The target is the TRAP-T-associated universal stress protein TeaD from Burkholderiales: MYHRILVPIDGSPTSLRGLDEAIRLAGLMGSVLRLIHVVDELKYVTGFESLSSPDLLPLMEEAGEQILQQGRERAERAGIRTETLLFTSLAGRLCDLVAEQANAWNADLIVIGTHGRRGVGRVLLGSGAEQILRLAPVPVLLVRAPSGEEEAGVQARVDITTT

The starting binder is a nanobody of 122 residues: QLQLVESGGGLVQAGGSLRLSCTASGFTGLMGWFRQGPGKEREFVASIDVGSGKTYYADSVKGRFTISRDNAKNTLYLQMNSLKSEDTAVYYCATNTFFTKGVSPPDVYAYWGKGTRVTVSS

This is the structural model for those sequences.
């Protein structure tokens, strides 16, 4: 059913839960994964008080490659064919990249991790996940990571909607 | 909304030269040329990274083709010299809005032109 699964990752536990679910699905369906990560050049510059050192971007790119390599190793330990791509953005948004790559690569599913809710919080769909859903050209699977308070037995699930 | 328009294809004798152009509303990421010969898959020809200006070439065209960009005109060029019959193909301009390192396969590029035909006669 799902043959080409696109998985944005950022190295956080939340994104790794998304990856783990994508790996499980790929094992069941014989899917290939493409893992993507984006380095936001403007975000890093402003976070370092406008140090315009050209050396900062290569360091951030190297960290992104390590995130992707760790994700690749995780998938390959499970026997899943996996490709990785690191992107750099000057002013783009993750949701635009995800939509572009879903189309360019002919993905048929996007899997993303999202933060768990604290009770009835709107934060279930953070601004990034909401934007990805709004622009996605294919079904999106949202994988919830429990928050500390959600460990008290509160569980929510978002079903995959096909187009 | 990003539209790519190739031009400059045509018939040329072996050993000749041709310059392809690709005009877009804007280039913000990877920019590249690909080609598809008769009965073949689309293959990488050349690319240029808008940020660093670094260029990459397929081994089959290295030394003969030159990719370049005119920022003022939002135009990507492919200068093709010493053309050979195996260069006969439909040439495509391609781009996306984010950068990657190195050579990227066609399935990384989000936007494609309709192509321009190059025929090299012997």
């Amino acid at each position: 059913m799902y043959h080409r699964i696109l998985v944005p990752i950022d190295g956080s536990p939340t994104s790794l839960r998304g990856l783990d679910e994508a790996i499980r699905l790929a094992g069941l369906m014989g899917s290939v994964l493409r893992l993507i990560h984006v380095v936001d050049e403007l975000k890093y510059v402003t976070g370092f008080e406008s140090l315009s050192s050209p050396d900062l971007l290569p360091l951030m790119e190297e960290a992104g490659e390590q995130i992707l390599q760790q994700g690749r190793e995780r998938a390959e330990r499970a026997g899943i064919r996996t490709e990785t791509l690191l992107f750099t953005s000057l002013a783009g948004r993750l949701c635009d990249l995800v939509a572009e790559q879903a189309n360019a690569w002919n993905a048929d599913l996007i899997v993303i991790g999202t933060h768990g809710r604290r009770g009835v919080g709107r934060v279930l769909l953070g601004s990034g996940a909401e934007q990805i859903l709004r622009l996605a050209p294919v079904p999106v699977l949202l994988v919830r990571a429990p928050s500390g308070e959600e460990e008290a037995g509160v569980q929510a699930r978002v079903d995959i909607t096909t187009t | 909304q990003l539209q790519l328009v190739e031009s400059g294809g045509g018939l040329v004798q072996a050993g000749g030269s041709l310059r392809l152009s690709c005009t877009a509303s804007g280039f913000t990421g990877l920019m590249g040329w690909f080609r598809q010969g008769p009965g073949k898959e689309r293959e990488f020809v050349a690319s240029i990274d808008v940020g660093s200006g670094k260029t990459y070439y397929a081994d089959s065209v290295k030394g003969r083709f030159t990719i370049s960009r005119d920022n003022a005109k939002n135009t990507l060029y492919l200068q093709m010299n010493s053309l050979k019959s195996e260069d006969t193909a439909v040439y495509y301009c391609a781009t996306n809005t984010f950068f990657t390192k190195g050579v990227s396969p066609p399935d990384v590029y989000a936007y494609w032109g309709k192509g321009t035909r190059v025929t090299v006669s012997s």

The site on the target has a strand bearing Leu85, Phe87 and Thr88, and a helix bearing Leu97, Ala104, Trp105 and the acidic Asp96 and Glu100. The target's Arg34 adds a positive charge. The nanobody meets this surface with residues 97 to 111, in its third hypervariable loop. Numbering runs sequentially along each chain and follows no antibody scheme.

All structures and outcomes here are computed predictions, not measurements, and real binding may differ. Each mutant is made from, and compared with, the best design so far, called the working design.

The first mutation is Thr97→Arg, at a binder threonine that rests against target Glu100 and hydrogen-bonds to it. The prediction is that this may make the binder more potent than the starting design. Arg97 forms salt bridges with target Asp96 and Glu100, so a long, positive side chain probably suits this acidic stretch of helix better than a short, neutral one. The mutant becomes the working design.

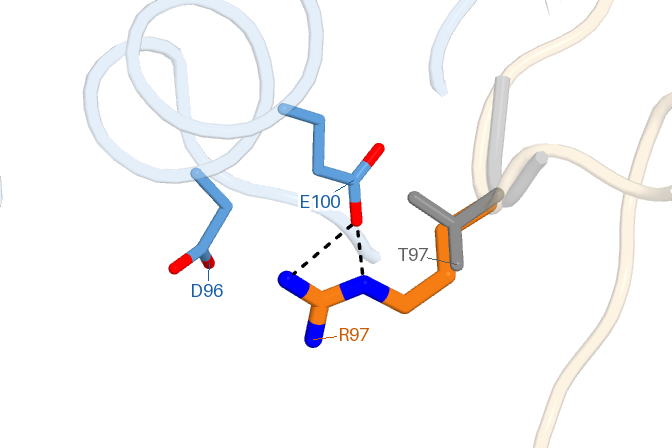
Thr97→Arg is shown with the old side chain in gray, the new one in orange, and target Asp96 and Glu100 in blue. These views use one predicted model apiece and draw its polar contacts as dashes; some don't hold up in repeat predictions, and the text doesn't count them.

Next comes Arg97→Asn + Phe98→His + Phe99→Ser + Ala110→Asn. Besides the bridging arginine, this replaces Phe98, nestled among target Val38, Phe87 and Leu97; Phe99, against target Thr88 and Leu90; and Ala110, against target Glu100. Predicted affinity seems lower than the working design's. The binder shifts, and despite new hydrogen bonds from His98 and Ser99, it loses the salt bridges at 97 and some of Val108's contacts. The blame cannot be assigned to any one mutation.

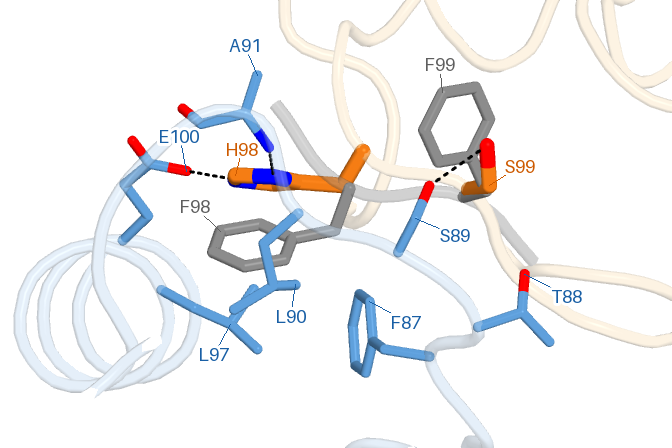
Phe98→His and Phe99→Ser appear with target Phe87, Thr88, Ser89, Ala91 and Glu100.

Asp107→Gln alters a binder residue that lies against target Trp105 and holds target Arg34 by a salt bridge and a backbone hydrogen bond. Built into the working design, it is predicted to loosen binding greatly. No reliable docked arrangement emerges. Glutamine can still hydrogen-bond but is longer and uncharged, which suggests that the charge pairing matters.

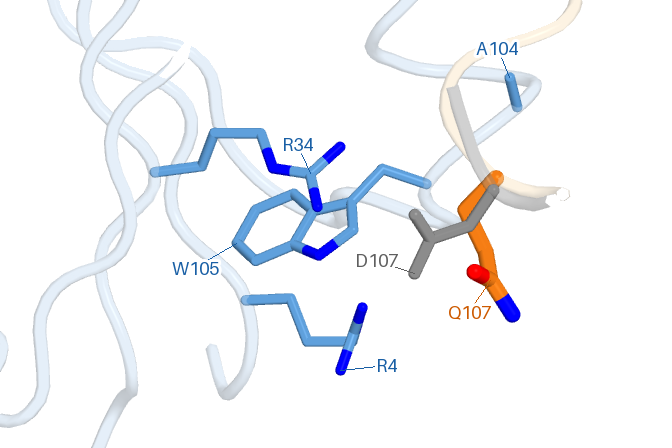
Asp107→Gln is drawn with target Arg4, Arg34, Ala104 and Trp105.

Tyr109→Glu replaces a binder tyrosine that only grazes target Ala104. This change in the binding loop is computed to strongly disfavor binding, and the binder's placement becomes uncertain. So slight a contact does not explain the loss. The ring may support the loop's own shape, or the added charge may be unwelcome near an acidic helix.

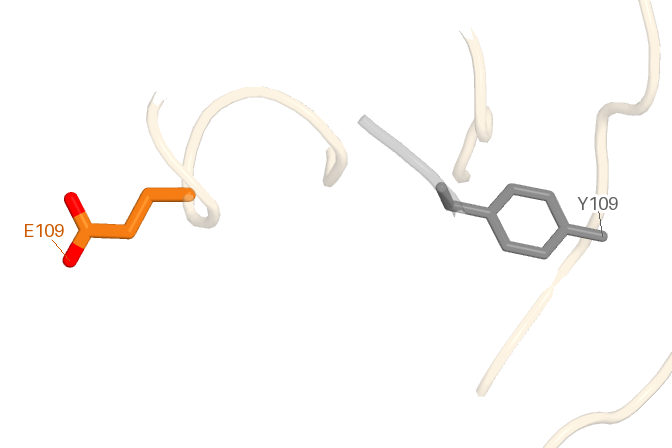
Tyr109→Glu is laid onto the working design's pose, with no target residue near enough to draw.

In Val108→Asp, the binder's valine starts out against target Leu85 and Phe87, its backbone hydrogen-bonded to target Gln101. Following the mutation, the modelled complex is far less stable. The new contacts cannot be trusted, but a likely cause is the cost of stripping water from a charged group to set it against hydrophobic side chains.

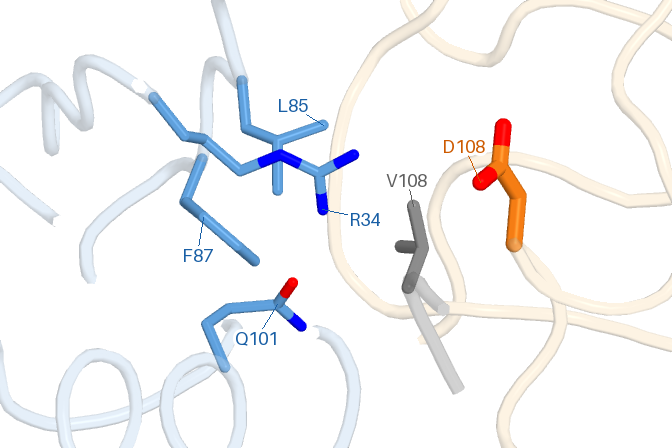
Val108→Asp is shown with target Arg34, Leu85, Phe87 and Gln101.

Asn96→Leu changes a binder residue in only glancing contact with target Phe87, Glu100 and Gln101. Compared with the working design, the mutant shows a predicted gain in affinity. Leu96 settles against Phe87, and this hydrophobic contact apparently outweighs the packing lost between Arg97 and target Asp96 and between Phe99 and target Leu90. Leu96 is carried forward.

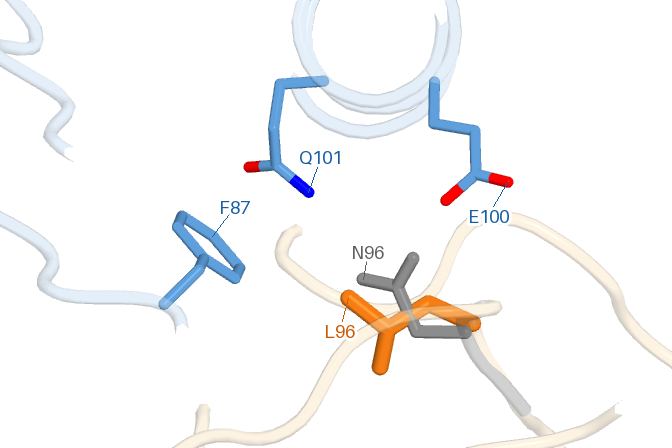
Asn96→Leu appears beside target Phe87, Glu100 and Gln101.

The next mutant is Lys101→Arg + Asp107→His + Tyr109→Val + Tyr111→Glu. Beforehand, Lys101 pairs with target Glu61, Asp107 pairs with target Arg34, Tyr109 skims target Ala104, and Tyr111 hydrogen-bonds to target Glu100. Together the mutations may, by prediction, leave the binder far less potent, and it finds no dependable position. Losing Asp107 and putting an acid near Glu100 are both plausible causes, though neither is isolated here.

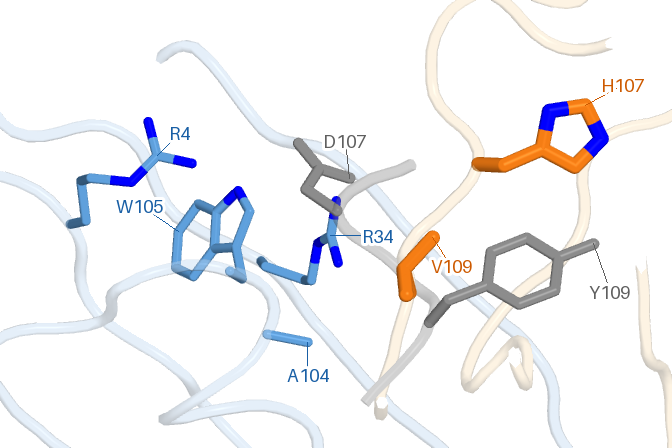
Asp107→His and Tyr109→Val are laid onto the working design's pose, with target Arg4, Arg34, Ala104 and Trp105.

Arg97→Phe puts an aromatic ring where the binder bridges to target Asp96 and Glu100. The mutant's computed affinity appears far below the working design's. Phe97 offers only a backbone hydrogen bond to Glu100, and Phe99's renewed contact with target Leu90 does not compensate. A bulky nonpolar ring is presumably a poor partner for carboxylates.

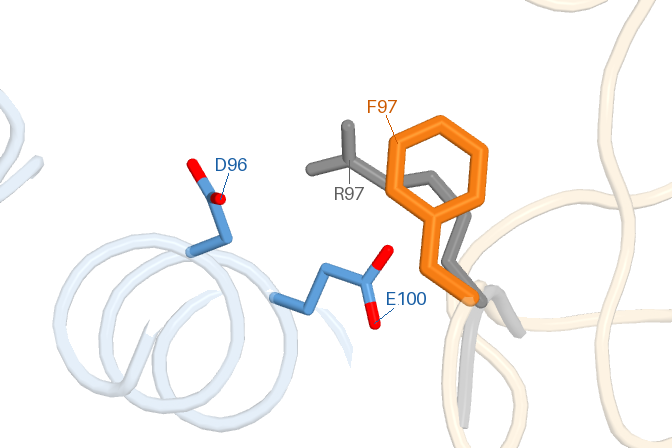
Arg97→Phe is drawn with target Asp96 and Glu100.

Phe98→Gln removes a binder ring surrounded by target Val38, Phe87, Ser89, Gly92, Asp96, Leu97 and Glu100. Introduced into the working design, it is expected to weaken binding severely. No convincing complex results, probably because a flexible polar side chain cannot fill this partly hydrophobic pocket as a flat ring does.

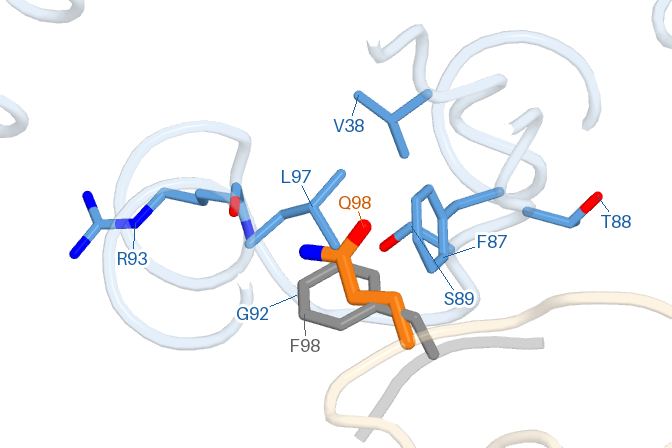
Phe98→Gln is laid onto the working design's pose among target Val38, Phe87, Ser89, Gly92 and Leu97.

Ala110→Pro changes the binder's small contact with target Glu100. Its predicted influence on binding is about neutral. Pro110 also reaches target Ala104, and Asp107 gains a backbone hydrogen bond with target Trp105, while Phe98 loses touch with Glu100. These effects may cancel, and the working design stays as it is.

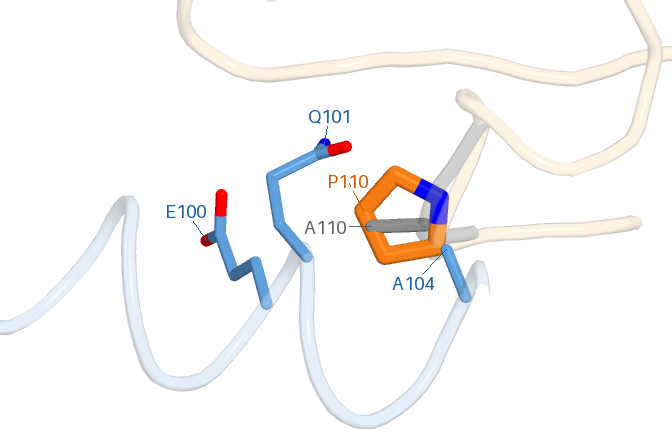
Ala110→Pro is shown with target Glu100, Gln101 and Ala104.

Arg97→Lys + Thr100→Leu + Asp107→Tyr + Ala110→Asn spans the site: Arg97 and Ala110 meet the target's helix, Thr100 its Phe87, and Asp107 its Arg34 and Trp105. After these mutations, the predicted complex is much less stable, with no well-defined geometry. Lysine keeps the charge at 97, whereas tyrosine removes it at 107, making the latter a reasonable but unproven suspect.

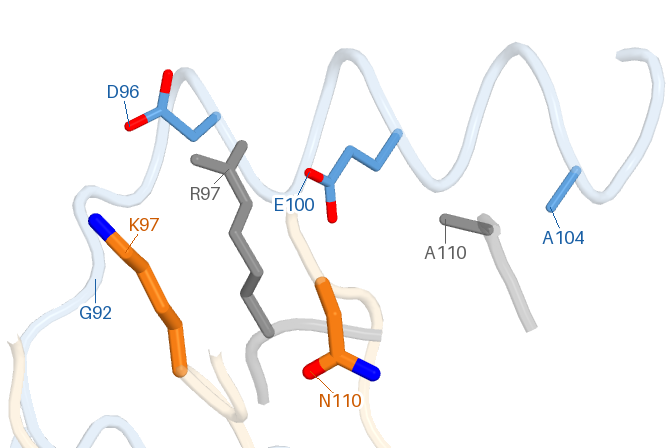
Arg97→Lys and Ala110→Asn appear with target Gly92, Asp96, Glu100 and Ala104.

Phe98→Trp enlarges the binder's ring in the pocket by target Phe87 and Leu97. Relative to the working design, the mutant shows a large loss of predicted affinity. Trp98 keeps most of the old neighbors, exchanges target Asp96 for Arg93, and hydrogen-bonds to target Glu100. These contacts do not account for the drop; perhaps the larger ring fits only with strain.

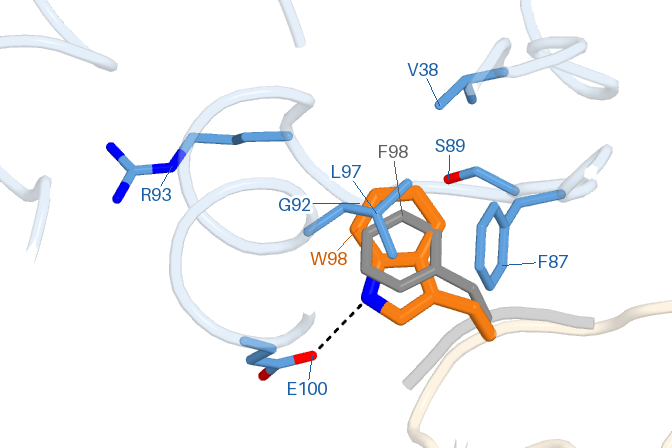
Phe98→Trp is drawn among target Val38, Phe87, Arg93, Leu97 and Glu100.

Arg97→Tyr swaps the binder's partner for target Asp96 and Glu100 for a ring with a hydroxyl. Modelling suggests this may make the binder much less potent, and it yields no trustworthy placement. As with phenylalanine, bulk without positive charge seems ill suited here, even when it can donate a hydrogen bond.

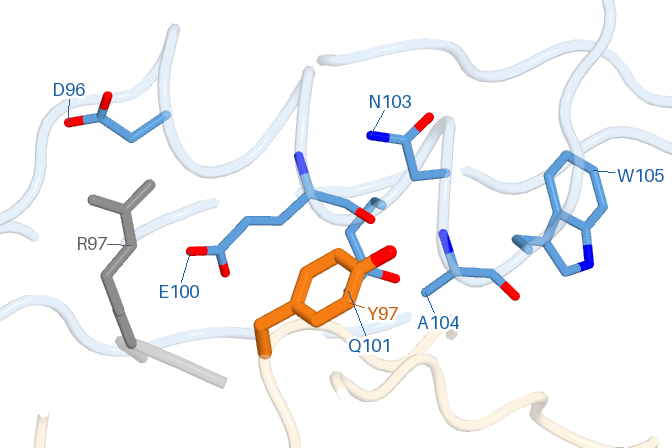
Arg97→Tyr is laid onto the working design's pose near target Asp96, Glu100, Gln101 and Ala104.

Phe98→His, this time alone, gives the binder a smaller, more polar ring in the pocket by target Val38, Phe87 and Leu97. Its predicted affinity is seemingly lower than the working design's. His98 still touches target Phe87, Ser89, Gly92 and Leu97, but no longer Val38, Asp96 or Glu100. Partial filling by a flat ring may explain why the loss is milder than with glutamine.

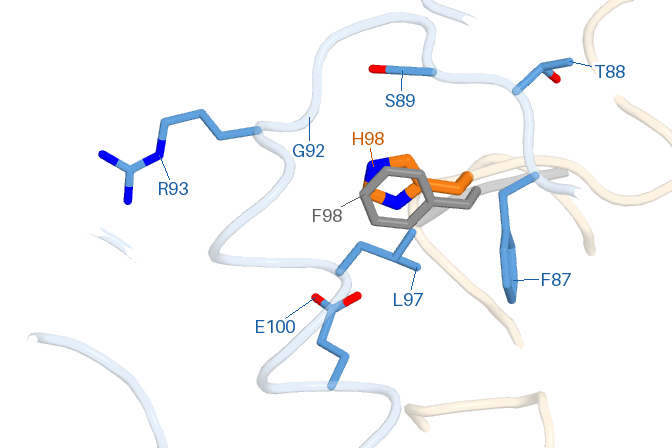
Phe98→His is shown with target Phe87, Ser89, Gly92, Leu97 and Glu100.

In Gly29→Arg + Ser104→Ala + Pro105→Leu + Ala110→Pro, the only original residue in steady contact is Ala110, against target Glu100. Engineered into the working design, the set is predicted to tighten binding. Arg29 forms a salt bridge with target Glu41, Leu105 brushes target Leu85, and Pro110 rests on target Glu100 and Ala104; the binder's own Ala104 makes no lasting contact. Thr100 gains a hydrogen bond to the backbone of target Leu86, while Phe98, Phe99 and Asp107 give up some contact. Since Pro110 alone was neutral, the new salt bridge is an appealing explanation, but it is not tested separately. All four mutations are carried forward.

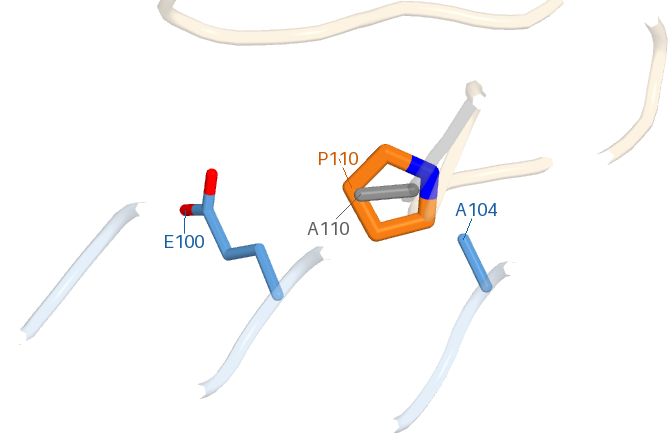
Ala110→Pro appears with target Glu100 and Ala104.

Gly51→Ser + Leu96→Ala + Arg97→Leu + Leu105→Arg changes a glycine with no steady contact, along with the binder's contacts to target Phe87, to Asp96 and Glu100, and, faintly, to Leu85. The combination is computed to disfavor binding. Ala96 no longer reaches Phe87, Leu97 merely leans on Glu100, and Ser51 grazes target Leu90. Arg105 pairs with target Glu83 but sits near the like-charged target Arg34. The losses at 96 and 97 would fit the earlier mutants, though their shares are unknown.

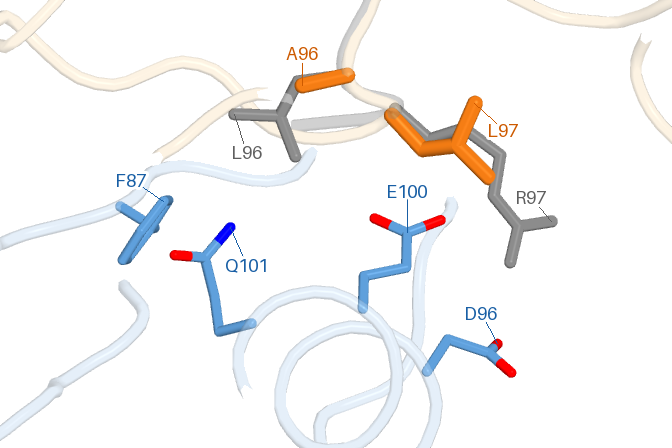
Arg97→Leu and Leu96→Ala are drawn with target Phe87, Asp96, Glu100 and Gln101.

Phe98→Tyr adds a hydroxyl to the binder ring that now touches target Phe87, Ser89, Gly92, Asp96 and Leu97. With this change, the modelled complex is about equally stable. Tyr98 keeps that packing except at Asp96 and hydrogen-bonds to the backbones of target Arg93 and Leu97. Those bonds may just repay the cost of burying the hydroxyl. Phe98 is retained.

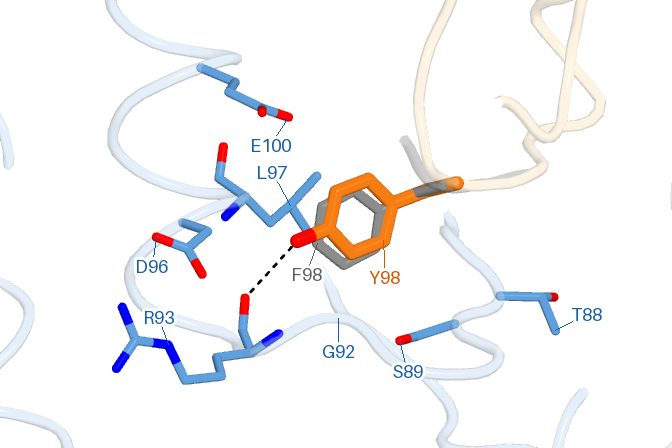
Phe98→Tyr is shown with target Ser89, Gly92, Arg93, Asp96 and Leu97.

Gly102→Ala adds a methyl group where the binder only skims target Leu85. Against the working design, the mutant shows essentially no change in predicted affinity. Ala102 touches Leu85 just as lightly, so the methyl seems neither to help nor to obstruct, and glycine stays.

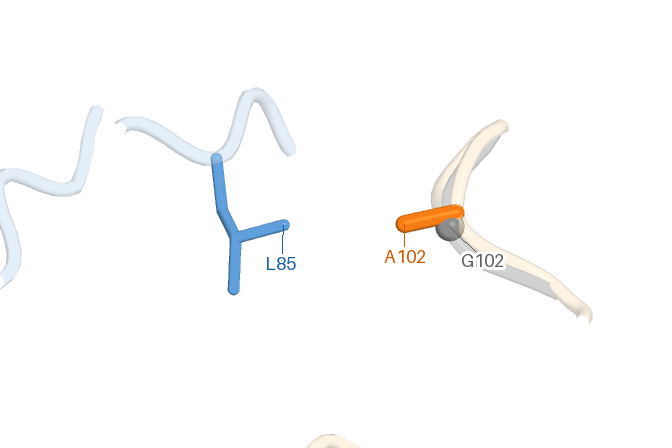
Gly102→Ala appears beside target Leu85.

The best design overall carries Gly29→Arg + Asn96→Leu + Thr97→Arg + Ser104→Ala + Pro105→Leu + Ala110→Pro. It is predicted to bind far better than the starting nanobody, and its interface is modelled with confidence.

Its sequence is: QLQLVESGGGLVQAGGSLRLSCTASGFTRLMGWFRQGPGKEREFVASIDVGSGKTYYADSVKGRFTISRDNAKNTLYLQMNSLKSEDTAVYYCATLRFFTKGVALPDVYPYWGKGTRVTVSS

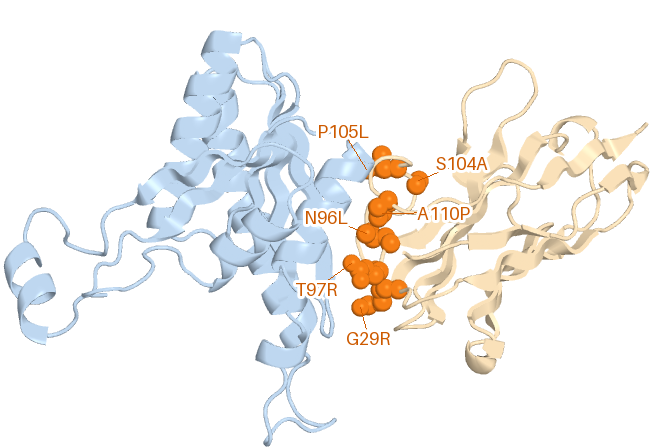
The whole final complex is shown with the target in pale blue, the binder in pale orange, and side chains that differ from the start as orange spheres.

Against this target, the predictions favor a binder with a hydrophobic center flanked by matched charges. At the center, position 98 does best with a six-membered aromatic ring, Phe or Tyr, against target Phe87 and Leu97. Nonpolar Leu96 and Val108 cover target Phe87 and Leu85, while Phe99 and Thr100 hydrogen-bond to that strand's backbone. Around them, the favored charges are Arg97, facing target Asp96 and Glu100, and Asp107, facing target Arg34. Arg29 opposite target Glu41 and Tyr111 on target Glu100 may also help, though each was changed only in combination. Position 110 accepts Ala or Pro, and 102 accepts Gly or Ala.

The predictions disfavor aromatic rings at 97; Trp, His or Gln at 98; removal of the negative charge at 107; and an acid at 108. They also disfavor trading Tyr109 for glutamate, even though that tyrosine hardly meets the target.